How can a small helical protein cover a surface where oily and aromatic side chains lie among glutamates, amides and exposed loop backbone? It has to shield the former from water without leaving the latter short of partners. That is the problem posed by this site on an MbcA/ParS/Xre antitoxin family protein from Acinetobacter, here paired with a 67-residue minibinder.

Target sequence: MQLQESELALVLDLSKAELSSIINQKELEPDTSAGKRAITLINIYQALFSLNSGDLSWMRQFINSPNKLLDQQIPRSLMQTEYGLSAVLRLLGRLQPH

Starting binder: SKERKKKIKKLKEEIKIEKLLLKVAYKYAKSKKNRGDYREYYAIKKFIKKVEELIKKEEEELKRLEQ

In silico complex, binder last:
Amino acid sequence: MQLQESELALVLDLSKAELSSIINQKELEPDTSAGKRAITLINIYQALFSLNSGDLSWMRQFINSPNKLLDQQIPRSLMQTEYGLSAVLRLLGRLQPH
Amino acid sequence: SKERKKKIKKLKEEIKIEKLLLKVAYKYAKSKKNRGDYREYYAIKKFIKKVEELIKKEEEELKRLEQ
Repeated sequence: MQLQESELALVLDLSKAELSSIINQKELEPDTSAGKRAITLINIYQALFSLNSGDLSWMRQFINSPNKLLDQQIPRSLMQTEYGLSAVLRLLGRLQPH
Repeated sequence: SKERKKKIKKLKEEIKIEKLLLKVAYKYAKSKKNRGDYREYYAIKKFIKKVEELIKKEEEELKRLEQ
């Protein structure tokens, strides 16, 4: 997805300093608020890998493109909001083949 | 050059983020295995493998750029 560090901080609902601390030394536990958001992001990656056999170009295009099913919102931007991260995962769940 | 330096900086940042996600993924996978959710456990392990391969490729690219 090629997220910048500043974008990841918003996805995880962390300050830039908190994220830098976690990246460099501190572990991010799955049970924390930020950890749960990280798990959601991991599940988004999994869903994207499944949809197009892990084609990174397609994943970038999907994440960066306005999506009709998200009311023309861009998934990358929506993922940085309070409820948008879960909304993107729910969309990808609906798109999965059987 | 300036473009080479930007490429190196961006690639280093991408690798850091991917490694953070791997740390979380390892713990999450262990949790799913311990709960008997083996379907999700194997799905997470496939993700882990794909990201590990991606990091390896990116570290090789970084090494080439820094030479």

Every structure and binding outcome here is a prediction; nothing is measured. Each step changes the working design, meaning the best binder so far.

## Step 1: positions 13 and 17

Would changing glutamate 13 to glutamine and isoleucine 17 to alanine let the binder outcompete the working design? No, it is predicted to lose, and the starting design stays. On the binder's first helix, Glu13 hydrogen-bonds to the backbone of target Glu5, and Ile17 rests against target Leu8. The variant cannot be placed reliably, so its contacts are unknown, though alanine may be too short to cover that leucine.

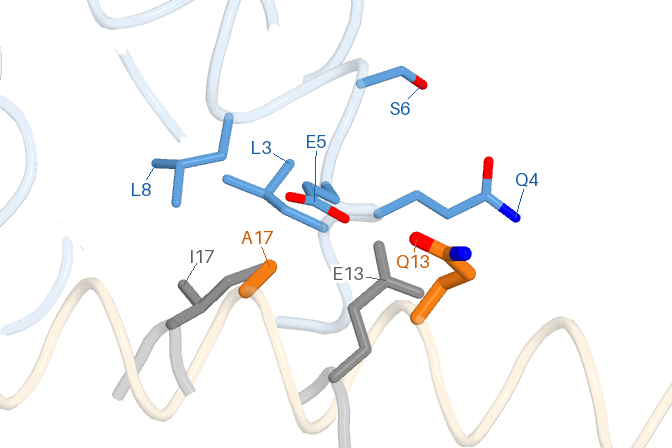
Glutamate 13 to glutamine and isoleucine 17 to alanine near target Glu5 and Leu8, with old side chains gray, new ones orange and target residues blue. These views use one predicted model apiece and draw its polar contacts as dashes; a bond that most other predictions lack is treated as absent in the text.

## Step 2: positions 21 and 27

With leucine 21 to methionine and lysine 27 to arginine, would the binder hold on more firmly? No, less firmly in the model, so neither is kept. Binder Leu21 meets target Leu41 and Tyr45, while binder Lys27 forms salt bridges with target Glu27 and Glu29. The changes preserve hydrophobicity and charge, yet no dependable pose emerges, hinting that shape matters at one or both positions.

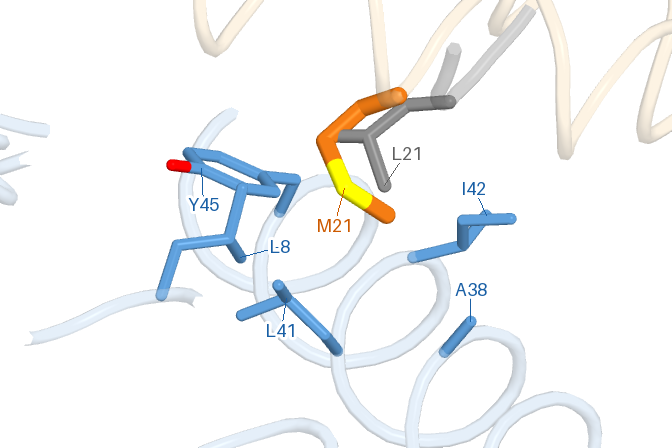
Leucine 21 to methionine near target Leu41, Ile42 and Tyr45.

## Step 3: positions 24 and 51

Does the binder lose or gain affinity with valine 24 to isoleucine and valine 51 to tyrosine? It loses predicted affinity, and both are dropped. Binder Ile24 touches target Leu28, Ala38 and Ile42, just as valine does. On the binder's second helix, Tyr51 lies against target Tyr45, whereas Val51 only grazes target Phe49. These contacts do not explain the loss.

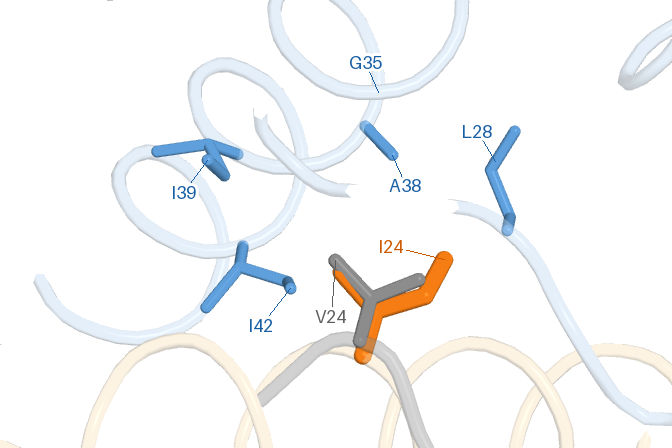
Valine 24 to isoleucine among target Leu28, Ala38 and Ile42.

## Step 4: positions 20, 40 and 43

Is binding kept, gained or lost with leucine 20 to alanine, glutamate 40 to histidine and alanine 43 to serine? A large loss is expected, and the working design stands. Binder Leu20 covers target Ile22, binder Ala43 makes a backbone hydrogen bond to target Gln46, and binder Glu40 is peripheral. Removing leucine's hydrophobic bulk is a plausible cause, but the variant has no trustworthy pose and the changes cannot be separated.

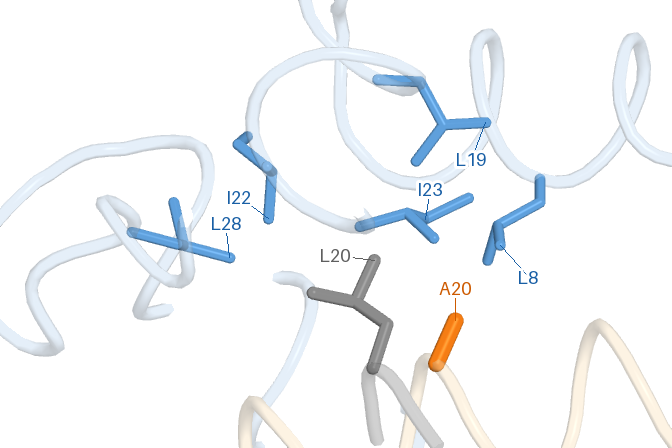
Leucine 20 to alanine near target Ile22, Ile23 and Leu28.

## Step 5: positions 23, 35 and 50

Do lysine 23 to arginine, arginine 35 to alanine and lysine 50 to tryptophan make a weaker binder? No, a far stronger one is predicted, and all three enter the working design. Binder Lys50 contacts only target Phe49, whereas Trp50 spreads across target Met1, Phe49, Gly54, Leu56 and Met59. Its broad indole ring probably suits this largely nonpolar patch. Binder Arg23 may also contribute through new hydrogen bonds to the backbone of target Ile22 and Ile23. Position 35 has no lasting contact before or after.

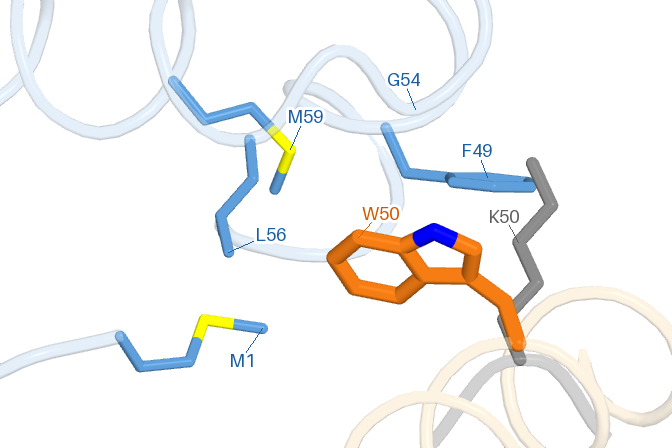
Lysine 50 to tryptophan with target Phe49, Leu56 and Met59.

## Step 6: positions 16 and 47

Would one anticipate poorer binding from lysine 16 to arginine and phenylalanine 47 to tyrosine? No, better binding is anticipated, and both are carried forward. Binder Arg16 keeps lysine's contact with target Ile23 and adds a salt bridge to target Glu5. Binder Tyr47 stays on target Ile42, Tyr45 and Gln46 but leaves Phe49, while binder Trp50 trades target Met1 and Gly54 for Tyr45. The charge pair, the rearranged rings or both could account for the gain.

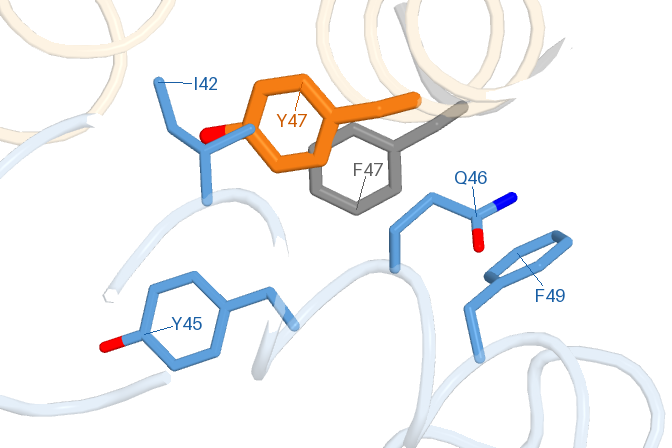
Phenylalanine 47 to tyrosine beside target Ile42, Tyr45, Gln46 and Phe49.

## Step 7: positions 20 and 46

Would a variant with leucine 20 to tryptophan and lysine 46 to asparagine outcompete the working design? No, it is expected to lose and is set aside. Binder Trp20 adds target Leu8 and Leu12 to leucine's contacts, and position 46 remains marginal. However, binder Val24 loses target Leu28, and binder Lys27 loses its salt bridge to target Glu29. The larger ring may gain its contacts at its neighbours' expense.

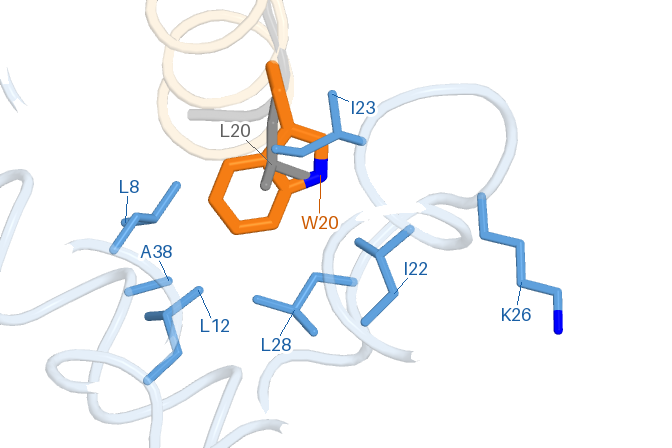
Leucine 20 to tryptophan among target Leu8, Leu12, Ile22 and Leu28.

## Step 8: positions 4 and 47

Would arginine 4 to lysine and tyrosine 47 to phenylalanine give a firmer hold? No, the modelled hold is less firm, so both are dropped. Binder Phe47 adds target Met1 and Phe49, but binder Trp50 loses target Tyr45 and binder Leu20 loses target Leu28. Since position 4 makes no stable contact, the missing hydroxyl is the likelier cause, perhaps through how the neighbouring rings settle.

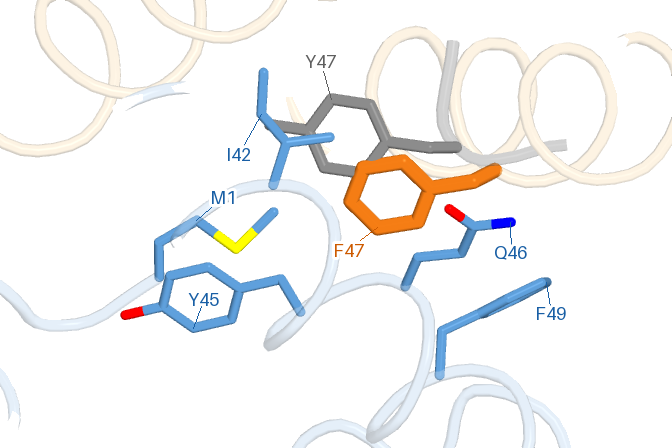
Tyrosine 47 to phenylalanine near target Met1, Tyr45 and Phe49.

## Step 9: positions 47 and 50

Does affinity rise or fall with tyrosine 47 to phenylalanine and tryptophan 50 to methionine? Computed affinity falls steeply, and the working design stays. Binder Phe47 loses target Gln46, while binder Met50 keeps target Tyr45 and Phe49 but misses Leu56 and Met59. The previous step shares the phenylalanine and costs less, which suggests that tryptophan's wide coverage matters.

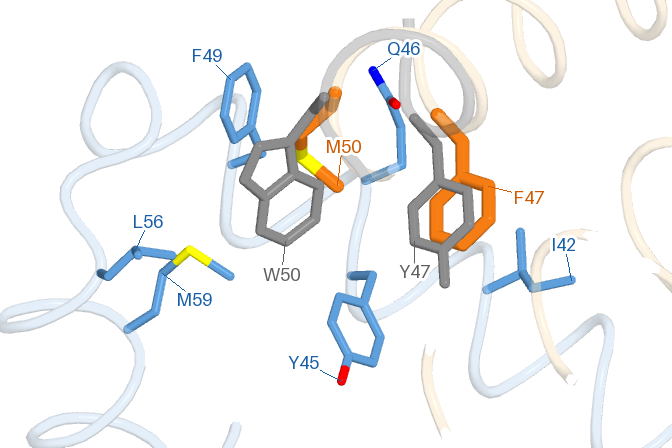
Tyrosine 47 to phenylalanine and tryptophan 50 to methionine with target Tyr45, Phe49, Leu56 and Met59.

## Step 10: positions 13 and 14

Should glutamate 13 to histidine and glutamate 14 to tyrosine keep, gain or lose binding? They are predicted to lose binding and are not adopted. Binder His13 retains the hydrogen bond to the backbone of target Glu5 but leaves Gln4, and binder Tyr14 still meets target Gln2. Removing a like charge beside target Glu5 might seem helpful, but binder Leu21 slips off target Ile42 and Tyr45, which may outweigh any relief.

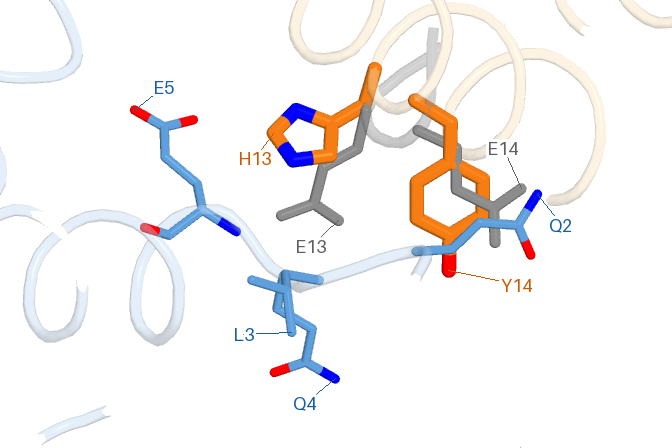
Glutamate 13 to histidine and glutamate 14 to tyrosine beside target Gln2, Gln4 and Glu5.

## Step 11: positions 13 and 28

Is the binder weaker with glutamate 13 to leucine and tyrosine 28 to tryptophan? Yes, far weaker by prediction, so neither stays. Binder Trp28 keeps tyrosine's contact with target Ile39. Binder Leu13, whose side chain cannot hydrogen-bond, only brushes target Glu5, and binder Arg16 and Ile17 also lose their contacts with that residue. Binder Glu13 may therefore help seat this whole stretch of helix.

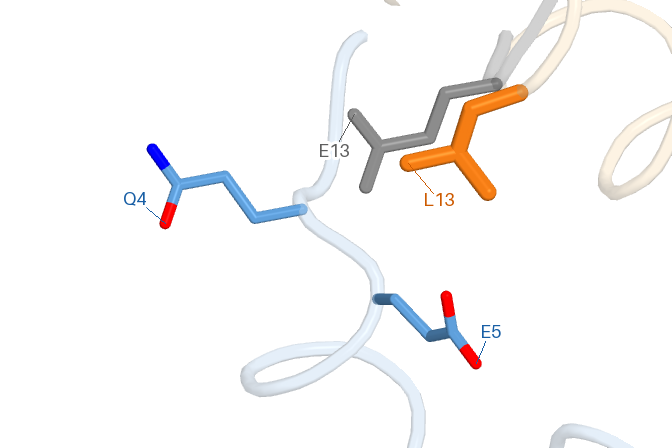
Glutamate 13 to leucine beside target Gln4 and Glu5.

## Step 12: positions 21 and 28

Would one expect leucine 21 to phenylalanine and tyrosine 28 to glutamine to weaken binding? Yes, much weaker binding is expected, and both are discarded. Binder Gln28 still touches target Ile39. Binder Phe21 keeps target Leu41 and Ile42 but loses Tyr45, while binder Leu20 and Val24 part from target Leu28 and Ala38, respectively. A rigid ring may fit poorly here, although the glutamine could share the blame.

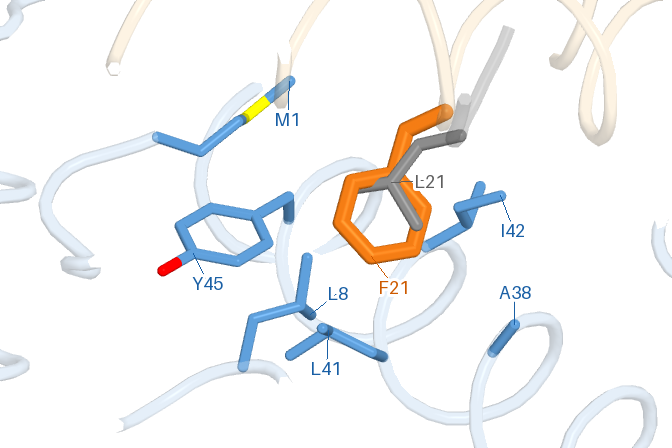
Leucine 21 to phenylalanine among target Leu41, Ile42 and Tyr45.

## Step 13: positions 40 and 46

Would a binder with glutamate 40 to glutamine and lysine 46 to glutamate outcompete the working design? Yes, it is predicted to, and it becomes the working design. Binder Gln40 only skims target Asn43 and Gln46, while binder Glu46 now leans on target Phe49. Binder Ala25 gains target Ile42 as binder Tyr47 leaves it, and binder Tyr28 gains a hydrogen bond to target Asn43. Neither new residue forms a salt bridge with the target, so the benefit may come indirectly from a small reseating.

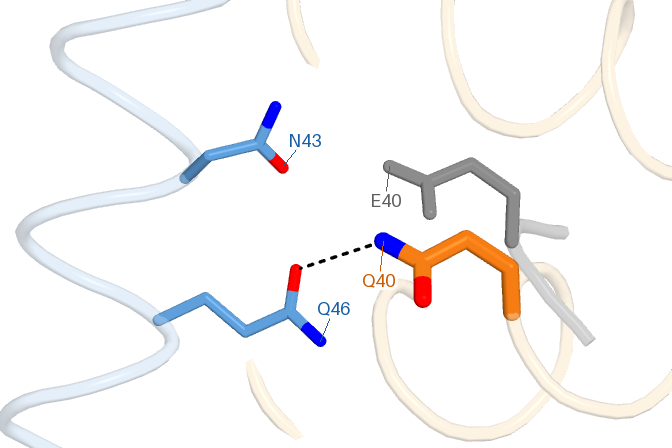
Glutamate 40 to glutamine near target Asn43 and Gln46.

## Step 14: positions 20 and 47

Would the binder grip more firmly with leucine 20 to tyrosine and tyrosine 47 to valine? No, less firmly as modelled, and neither is kept. Binder position 20 moves from target Ile22 to Ile23. Binder Val47 meets target Ile42, Asn43 and Gln46 but abandons the rings of Tyr45 and Phe49. The binder shifts as a whole, possibly from adding bulk on one helix while removing it from the other.

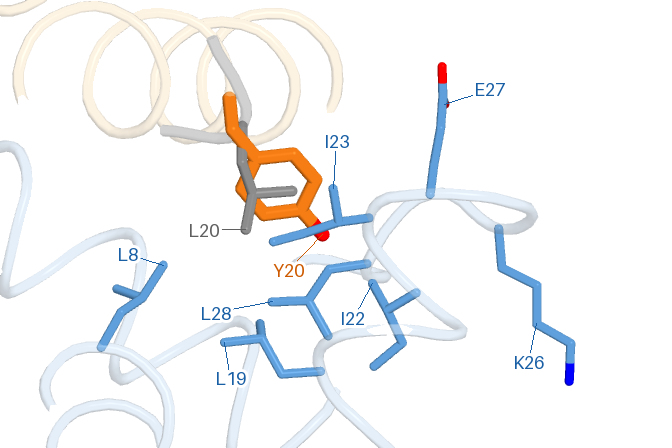
Leucine 20 to tyrosine near target Ile22, Ile23 and Leu28.

## Step 15: positions 44 and 55

Is affinity lost or gained with isoleucine 44 to threonine and isoleucine 55 to valine? Neither, according to the prediction, so the working design is unchanged. Binder Ile44 scarcely reaches target Gln46, and neither Thr44 nor either residue at position 55 makes a persistent contact. Their small role at the interface probably explains the tolerance.

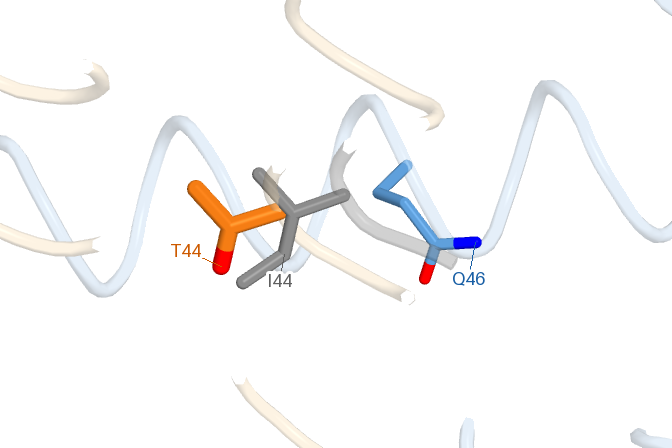
Isoleucine 44 to threonine near target Gln46.

## Step 16: positions 16, 28 and 43

Will arginine 16 to alanine, tyrosine 28 to aspartate and alanine 43 to isoleucine keep, gain or lose binding? They are expected to keep it about level, so the working design stays. Binder Ala16 gives up the salt bridge to target Glu5, and binder Asp28 retains target Ile39 but loses the hydrogen bond to Asn43. Binder Ile43 now presses on target Gln46, to which binder Tyr47 adds a backbone hydrogen bond. These gains may offset the losses.

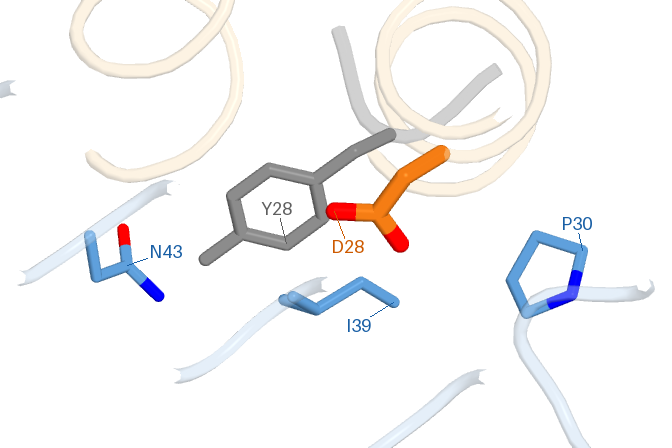
Tyrosine 28 to aspartate near target Pro30, Ile39 and Asn43.

## Step 17: positions 13, 24 and 25

Do glutamate 13 to isoleucine, valine 24 to serine and alanine 25 to phenylalanine weaken the binder? Yes, predicted binding is far weaker, and none is retained. Binder Ile13 loses the hydrogen bond to the backbone of target Glu5. Binder Ser24 and Phe25 both leave target Ile42: the serine bonds to the backbone of target Leu28, and the ring meets target Pro30 and Ile39. The binder takes a different pose, so no single change can be blamed.

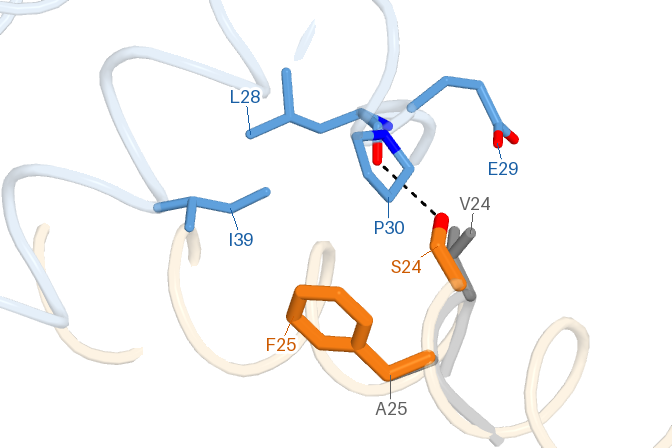
Valine 24 to serine and alanine 25 to phenylalanine near target Leu28, Pro30 and Ile39, with the old binder laid onto the new pose.

## What does this target want from a binder?

The best design comes from step 13 and also carries the changes of steps 5 and 6. Its interface is confidently modelled, and its predicted binding is far better than at the start.

Final binder: SKERKKKIKKLKEEIRIEKLLLRVAYKYAKSKKNAGDYRQYYAIKEYIKWVEELIKKEEEELKRLEQ

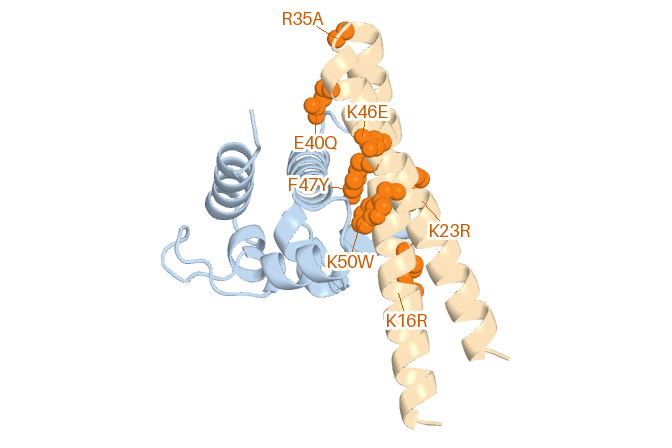
The whole final complex, with the target pale blue, the binder pale orange and side chains that differ from the start as orange spheres.

Along the binder's first helix, the predictions favor modest aliphatic side chains: Ile17, Leu20, Leu21, Val24 and Ala25, covering target Leu8, Ile22, Leu28, Leu41, Ile42 and Tyr45. Polar residues flank this strip. Binder Glu13 and Glu14 hydrogen-bond to backbone near the target's N terminus, and binder Lys27 pairs with target Glu27 and Glu29. Binder Arg16 and Tyr28 add polar contacts that appear replaceable when others compensate.

On the second helix, the predictions favor large aromatics: binder Tyr47 against target Tyr45, Gln46 and Phe49, and binder Trp50 across target Phe49, Leu56 and Met59. Binder Gln40 and Glu46 are favored as a pair at the edge.

They disfavor nonpolar side chains at binder position 13, aromatic rings at 20 or 21, alanine at 17 or 20, and smaller residues at 47 or 50. Because every step combines changes, each of these preferences remains an inference.